How can an antibody grip a helical surface that is acidic in one place, basic in another and greasy in between? That is the problem posed by this site on a four helix bundle protein from Bacillales. Covering hydrophobic side chains is usually favorable, but covering charged ones strips away water that the binder must make up for.

The target sequence: MWVPDFRKNALYQRSLDLAHEVYRTVEEDGENIEETEAIQLRKRVVRITKKITHAIVQQNIKMKFKSLNEAKLELELLLKQVYKLCDKKRIDEFNGFNIDYYADQVIKLTNHYFGKYRKEKPSCKD

The starting antibody Fv: VH: QVQLVQSGAEVKKPGASVKVSCKASGYTFTSEAIHWVRQAPGQGLEWMGYIVTRSGKTKYNEKFKGKATMTSDTSASTAYMELSSLRSDDTAVYYCARRAFRGQGFAYWGQGTTVTVSS VL: DIVMTQSPSTLSASVGDRVTITCKASQSIDELLAWYQQKPGKAPKLLISDMMPLESGVPSRFSGSGSGTEFTLTISSLQPDDFATYFCQQGLLRITTFGQGTKLEIK

Modelled complex:
């Protein structure tokens, strides 16, 4: 059975696009972002990407759902932080819109995979 | 195919200055910061700072404030680093670098520019 | 600043050996670490970033592990092309820092 490389998976790719946008923003708005905020932003995008990778490669459907739910939680926390920083003028509104755009792409694909995995029936002999 | 091509080797006397160039191709120059990294002979890598090519904003390693000045020319897709008041301990290879499109590490490096300061 | 300390400074090994290089951070950097290979006269080559463990064109015999303050780069079966100097780099702070390097030499 052929199994696609997780690096070509669209959800993974969109999570990297989100991470790139966050890294770019931390550099461009760097003078207005406290180091502690920059650290948290970068940690969050790494966690999101790792949880998505775990979900893609995991064979157990229950563990796939667990990893996807954890990724969604981190996405929500990331956006809360970004919106707060935008409100305080620490992140430029254009950069905030871009992060929101890529986060939305990740959320939409995550929801797609929830629908896909929910339709799969576990193999059970009982 | 991202490429960073640097200017050639320089030999300078103490007290002079030097301006190293880094011409970028294969991507939108204004979409990514350019970082500068030095490596003294037989030594490790030392981050010097970056320039946000779109705005010209810079962030310097404190060690190099007053020594290095980073600029860019968006019409030429070229970043520059000028070293002033050269001393013999400024002898090193100077690299420009760019982060991976997807990730934190520096995936793209110039070939390096050797600056030698000798009397 | 976060100090990155590599060990050993020099490692002698033979083709086919499994080798491990260690990088220790002066404070927790979570998983925000990159590994580079550098050959004499050449620019560093990115091997591993926390978000993409292997960069395009990096052989699968390279792997990275660790979190917090201790990290390892492992080469599962050393090849002639792998004799080089290896650097780690922390990406937690915007002022990034590199380890001092580990020179991998032929035994």

All structures and binding effects here are computed estimates that no experiment has tested. Antibody residues carry H: or L: for the heavy or light chain and are numbered sequentially along each, while target residues have no prefix. Each candidate is compared with the parent sequence, the best design so far.

## A ring in CDR-H3

What does tyrosine in place of H:Arg102 do? Predicted affinity rises. Tyrosine gives up the arginine's hydrogen bond to Gln13 but still rests against Leu16. Next door, H:Phe101 gains contact with Leu16 and Asp17, while H:Gln104 leaves Tyr23. The benefit may come from removing the arginine and letting the loop resettle, more than from the ring itself. The replacement is carried forward.

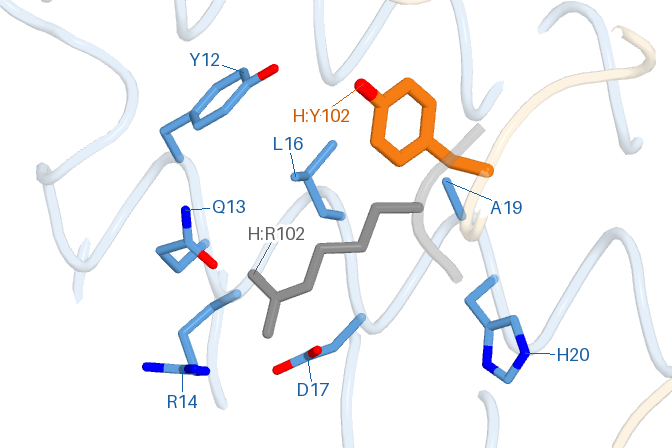
Tyrosine (orange) in place of H:Arg102 (gray), with target residues including Gln13, Leu16 and Asp17 in blue. The close-ups each come from a single predicted structure, whose polar contacts are dashed; some don't hold up in repeat predictions, and the text doesn't count them.

## Small side chains in two loops

What about serine in place of H:Phe101, alanine in place of L:Met51 and threonine in place of L:Pro53? The predicted effect is strongly negative. Phenylalanine covers Leu16, Asp17 and His20, whereas serine only grazes His20. L:Thr53 loses the proline's contact with Phe6, and neither residue at L:51 engages the target consistently. Losing the aromatic surface is a likely cost, though the replacements are not tested separately.

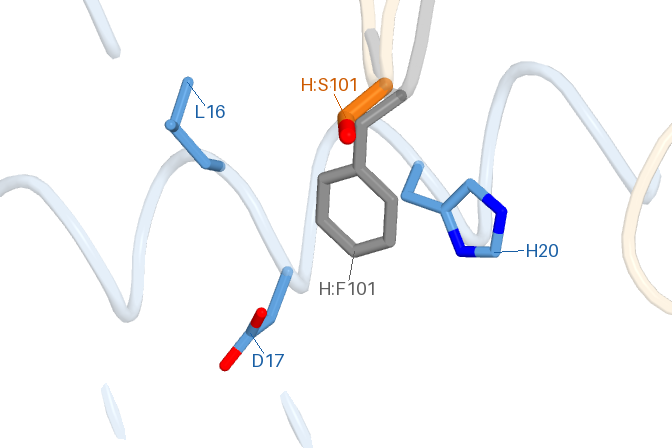
Serine in place of H:Phe101, beside Leu16, Asp17 and His20.

## A different ring in CDR-H2

How does histidine fare in place of H:Tyr50? Predicted affinity falls sharply. Tyrosine lies against Glu27 and hydrogen bonds to its backbone, while histidine hardly reaches it. Across the interface, L:Leu92 and L:Arg94 also lose hydrogen bonds, to Arg42 and Ile33 respectively. The shorter ring probably cannot put a donor where the tyrosine hydroxyl sits.

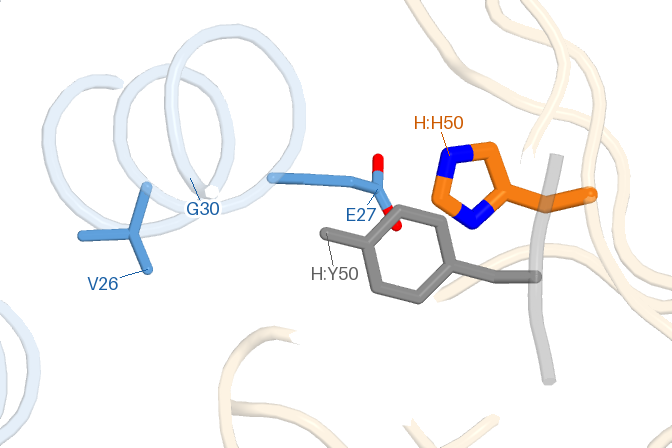
Histidine in place of H:Tyr50, near Val26, Glu27 and Gly30.

## Around His20

What happens with arginine in place of H:Glu32, leucine in place of H:Phe101 and tryptophan in place of H:Tyr102? The result is a large fall in predicted affinity. H:Arg32 trades the glutamate's hydrogen bond to His20 for contact with Arg24, a like charge. H:Leu101 holds His20 and adds a backbone hydrogen bond there, but releases Leu16 and Asp17. H:Trp102 touches Ala19 as well as Leu16. Repulsion and reduced coverage at H:101 could both contribute.

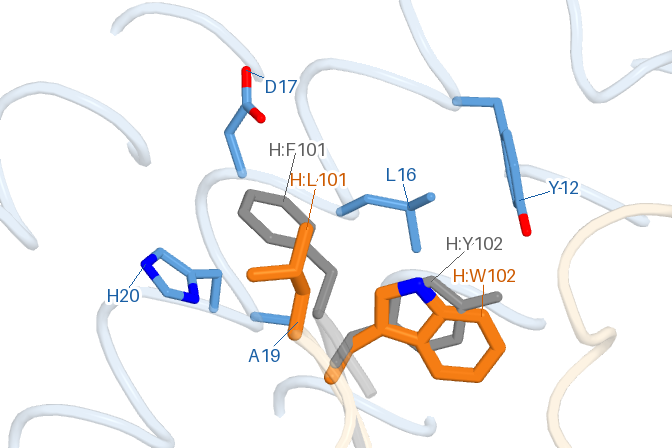
Tryptophan in place of H:Tyr102 and leucine in place of H:Phe101, near Leu16, Asp17, Ala19 and His20.

## The base of CDR-H3

Can histidine serve in place of H:Arg99? The predicted effect is negative, and large. Arginine leans on Tyr23 and Glu27 and forms a salt bridge with the latter. Histidine, shorter and mostly neutral, offers only a hydrogen bond to Glu27. This suggests that the carboxylate needs a long, positively charged partner.

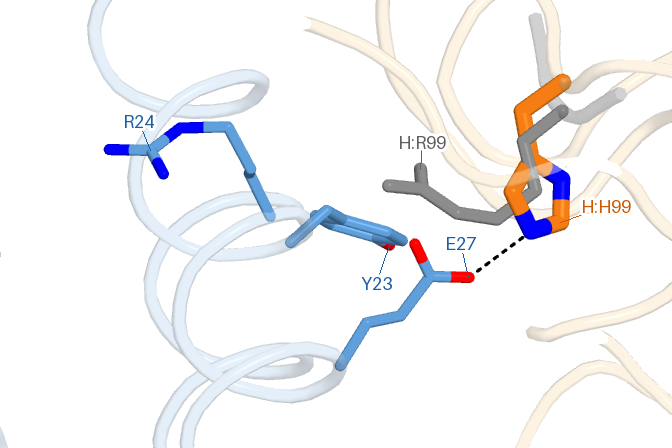
Histidine in place of H:Arg99, with Tyr23, Arg24 and Glu27.

## Along the light chain

What follows from glutamate in place of L:Asp30, arginine in place of L:Pro53 and phenylalanine in place of L:Leu54? Predicted affinity is essentially unchanged. In CDR-L1, the longer acid keeps the salt bridge to Lys43 and adds one to Arg47. In CDR-L2, the proline's contact with Phe6 and the leucine's backbone hydrogen bond to Arg7 disappear. Gains and losses may cancel, or all may be minor. The parent sequence stays.

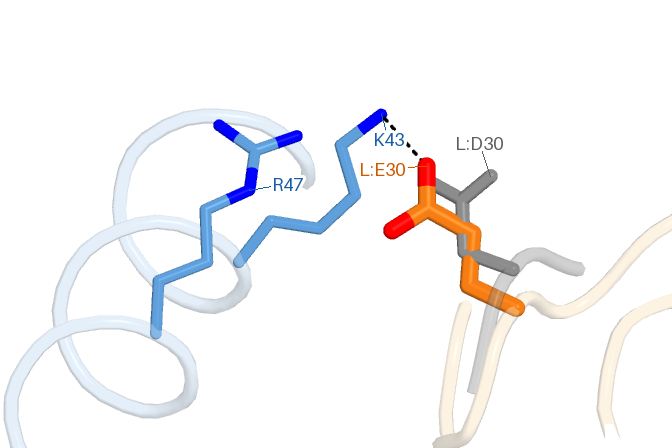
Glutamate in place of L:Asp30, facing Lys43 and Arg47.

## Changes across three loops

How about aspartate in place of H:Ser31, alanine in place of H:Gln104 and threonine in place of L:Pro53? The predicted effect is positive. Before and after, H:31 only brushes Arg24 and H:104 only brushes Tyr23, while L:53 exchanges packing against Phe6 for a faint touch on Arg7. These contacts do not explain the gain, and no single replacement can take the credit. All three enter the parent sequence.

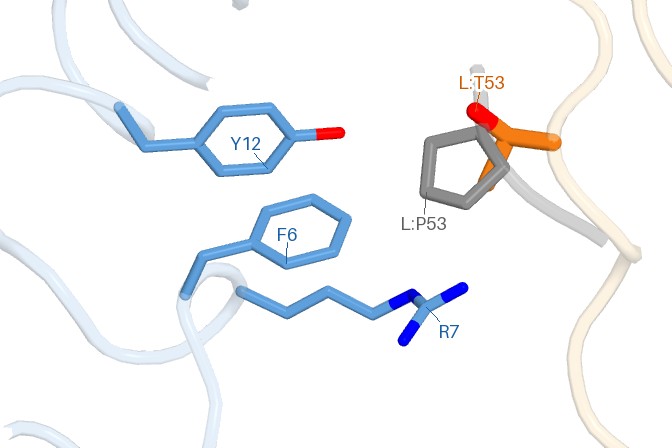
Threonine in place of L:Pro53, near Phe6, Arg7 and Tyr12.

## An indole in CDR-H3

What comes of tryptophan in place of H:Phe101? Predicted affinity rises. Tryptophan covers Leu16, Asp17 and His20 just as phenylalanine does, and adds a hydrogen bond to Asp17. An indole combines a broad face with an NH donor, which plausibly suits a patch where a leucine adjoins an acid. This candidate becomes the parent sequence.

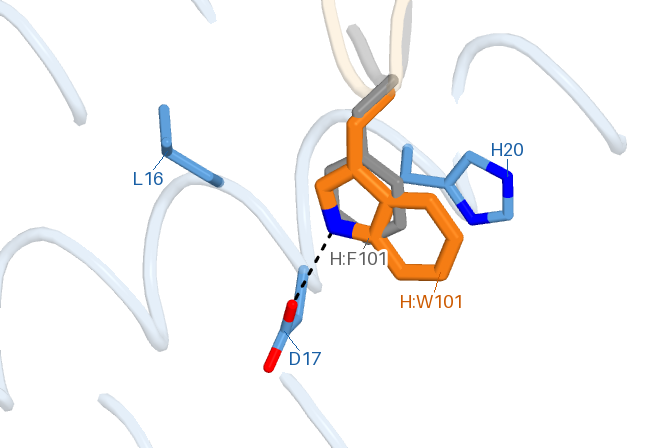
Tryptophan in place of H:Phe101, against Leu16, Asp17 and His20.

## An acid in CDR-L3

What is the effect of glutamate in place of L:Leu92? Predicted affinity falls steeply. Both residues sit against Ile39 and hydrogen bond to Arg42 through their backbone, and nearby L:Arg94 merely shifts some packing from Ala38 to Gly30. The contacts therefore say little. One reading is that a carboxylate beside Ile39 sheds water without earning a salt bridge from Arg42 or Lys43.

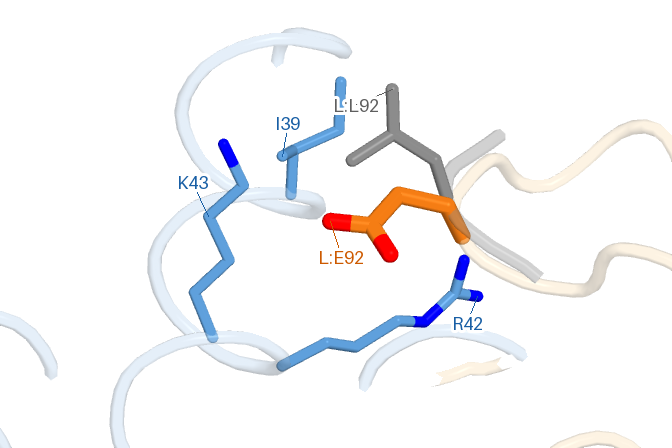
Glutamate in place of L:Leu92, beside Ile39, Arg42 and Lys43.

## An amide and two hydrophobes

How does a candidate do with asparagine in place of H:Lys57, leucine in place of H:Tyr102 and phenylalanine in place of L:Leu92? Its predicted affinity falls. H:Asn57 hydrogen bonds to Glu31 but removes a positive charge that lies against that acid. H:Leu102 keeps Leu16 and loses Ala19, which the tyrosine reaches in the current parent sequence. L:Phe92 repeats the leucine's contacts with Ile39 and Arg42. The cost cannot be assigned to any one change.

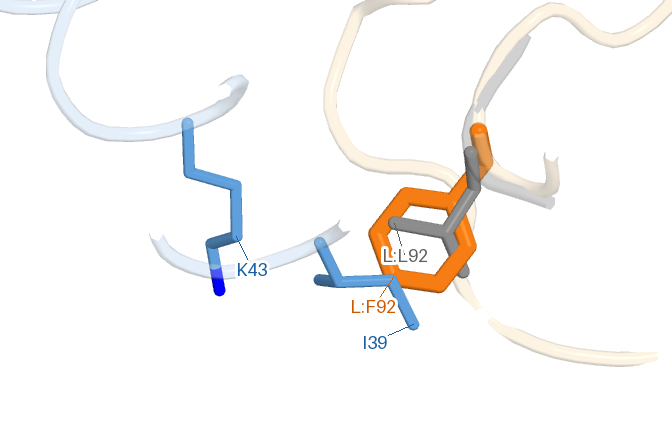
Phenylalanine in place of L:Leu92, next to Ile39 and Lys43.

## Rearranging heavy chain charges

What if we have glutamate in place of H:Lys57, arginine in place of H:Trp101 and leucine in place of H:Tyr102? The predicted effect is negative. H:Glu57 keeps only a glancing contact with Glu28 and Glu31, as might be expected of an acid among acids. H:Arg101 forms a salt bridge with Asp17 and stays on His20 but leaves Leu16, and H:Leu102 again misses Ala19. The new salt bridge apparently does not offset the rest.

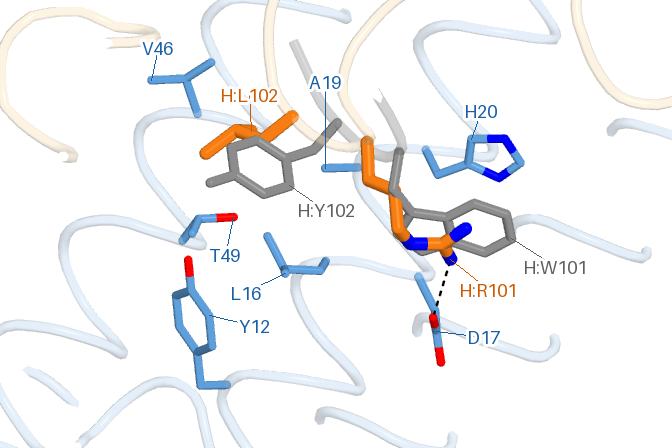
Arginine in place of H:Trp101 and leucine in place of H:Tyr102, around Leu16, Asp17, Ala19 and His20.

## A shorter acid in CDR-L1

Does aspartate in place of L:Glu31 matter? The predicted effect is neutral. Either acid forms a salt bridge with Lys50, whose flexible side chain can probably absorb the difference in length. The parent sequence keeps its glutamate.

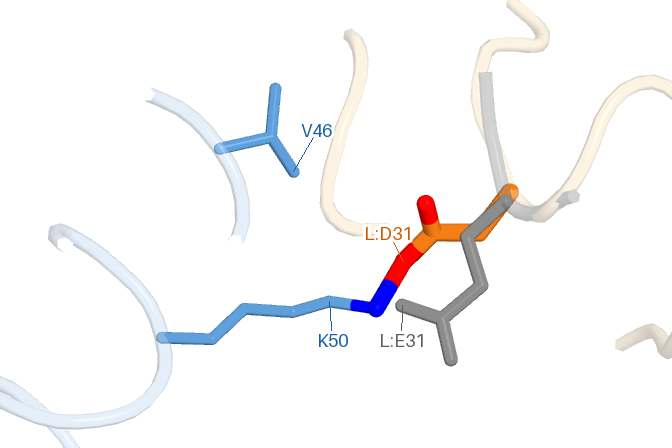
Aspartate in place of L:Glu31, with Val46 and Lys50.

## Around Glu27

What results from valine in place of H:Ala33, phenylalanine in place of H:His35 and glutamine in place of H:Tyr50? Predicted affinity falls. Valine fits more closely against Glu27 than alanine does, but the hydrogen bonds from H:His35 and H:Tyr50 to that residue vanish, and glutamine finds no lasting partner. Elsewhere, L:Asp50 gains a hydrogen bond to Tyr23. Taken together, the changes suggest that nonpolar contact is a poor substitute for hydrogen bonds around Glu27.

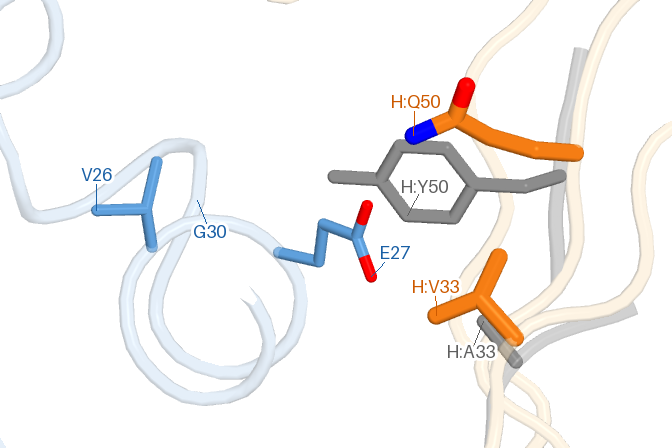
Glutamine in place of H:Tyr50 and valine in place of H:Ala33, near Val26, Glu27 and Gly30.

## A side chain at H:103

How does aspartate do in place of H:Gly103? The predicted effect is negative. Both residues just skim Tyr23, so the contacts offer no explanation. Glycine may permit a loop shape that aspartate disfavors, or the added charge may be poorly accommodated.

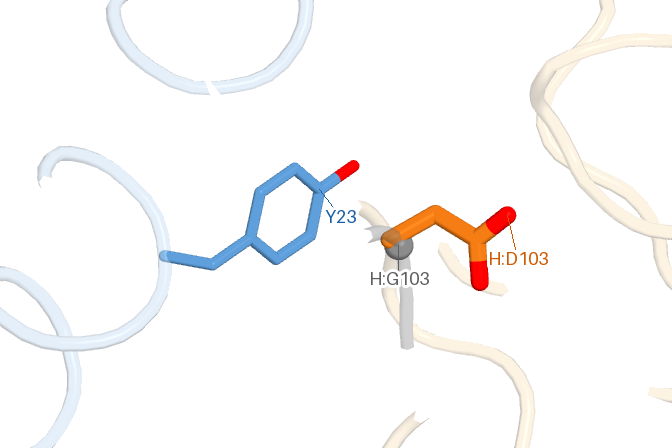
Aspartate in place of H:Gly103, beside Tyr23.

## Glycine in CDR-H2

What does glycine in place of H:Arg54 bring? Predicted affinity holds about level. The arginine sits close to the similarly charged Arg24, and glycine makes no consistent contact. Any repulsion may be weak, or its relief may be offset by a floppier loop. The replacement is not kept.

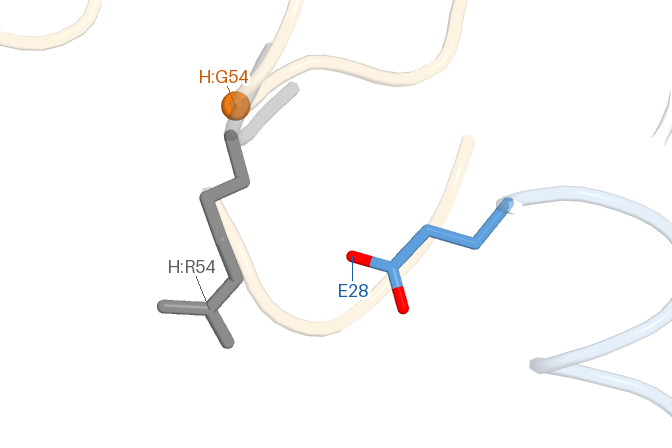
Glycine in place of H:Arg54, near Glu28.

## Glycine in CDR-H3

And glycine in place of H:Tyr102? There is little change in predicted affinity. Packing against Leu16 and Ala19 is lost, but the glycine backbone hydrogen bonds to His20. H:Ala104 also settles on Tyr23, L:Asp30 pairs with Arg47, and L:Leu32 meets Lys43. The ring seems dispensable, consistent with the earlier gain coming from the removal of arginine. The parent sequence retains tyrosine.

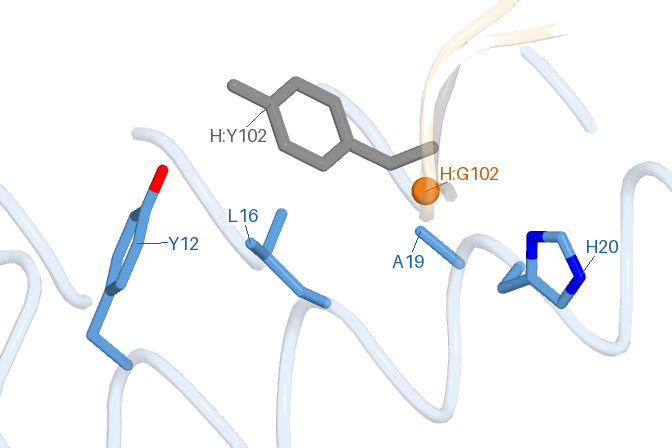
Glycine in place of H:Tyr102, with Tyr12, Leu16, Ala19 and His20.

## Changing side chain sizes

What about isoleucine in place of H:Val52, alanine in place of H:Tyr102 and lysine in place of L:Arg94? The predicted effect is roughly neutral. H:Ile52 reaches Glu27 as well as Glu28, and H:Ala102 keeps Leu16 but not Ala19. L:Lys94 loses the salt bridge to Glu35, yet preserves the packing against Val26, Glu35 and Ala38 and the hydrogen bonds to the backbones of Gly30 and Ile33. Lysine appears to do much of arginine's job, although the other changes could mask a cost. The parent sequence stands.

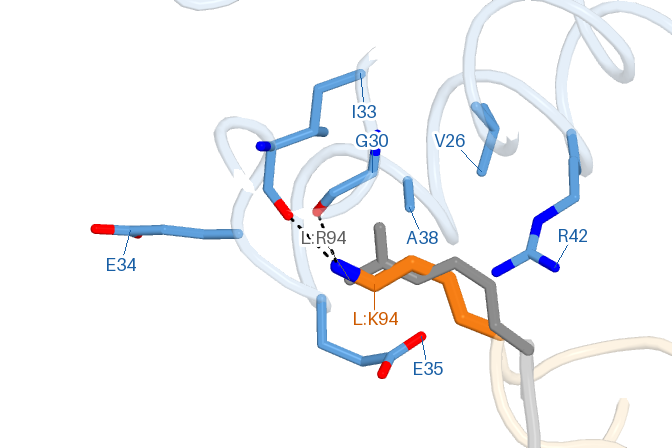
Lysine in place of L:Arg94, among Val26, Gly30, Ile33, Glu35 and Ala38.

## What this target wants

The best design overall: VH: QVQLVQSGAEVKKPGASVKVSCKASGYTFTDEAIHWVRQAPGQGLEWMGYIVTRSGKTKYNEKFKGKATMTSDTSASTAYMELSSLRSDDTAVYYCARRAWYGAGFAYWGQGTTVTVSS VL: DIVMTQSPSTLSASVGDRVTITCKASQSIDELLAWYQQKPGKAPKLLISDMMTLESGVPSRFSGSGSGTEFTLTISSLQPDDFATYFCQQGLLRITTFGQGTKLEIK

It has aspartate in place of H:Ser31, tryptophan in place of H:Phe101, tyrosine in place of H:Arg102, alanine in place of H:Gln104 and threonine in place of L:Pro53. Its predicted affinity is far above that of the start, and its interface is modeled with confidence.

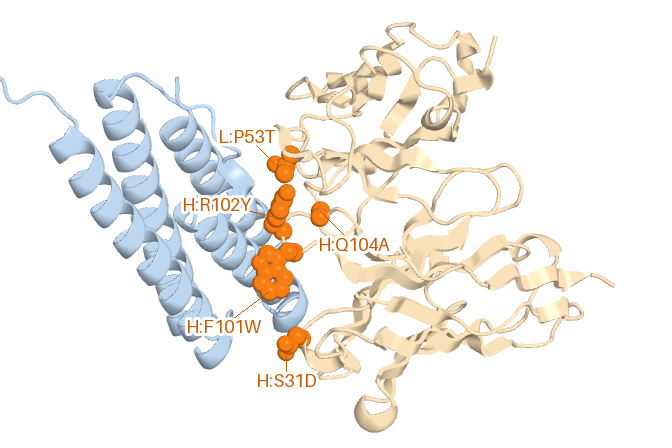
The final complex, with the target in pale blue, the binder in pale orange and side chains that differ from the start as orange spheres.

The predictions favor a large aromatic at H:101 over Leu16, Asp17 and His20, preferably tryptophan with its hydrogen bond donor. Around Glu27 they favor arginine at H:99 and tyrosine at H:50, with histidine a costly substitute at either. H:His35 completes that polar group, though it is never changed alone.

On the light chain, the modeled interface rests on leucine at L:92 against Ile39, a long basic side chain at L:94 reaching the backbone of Gly30 and Ile33, and acids at L:30 and L:31 facing Lys43 and Lys50. Acid length appears flexible there. H:54 tolerates glycine, as does H:102, where tyrosine is preferred to arginine.

The predictions argue against glutamate at L:92 and aspartate at H:103. Less certainly, because the evidence comes from combined replacements, they also disfavor shrinking H:101, placing arginine at H:32 and removing the positive charge at H:57.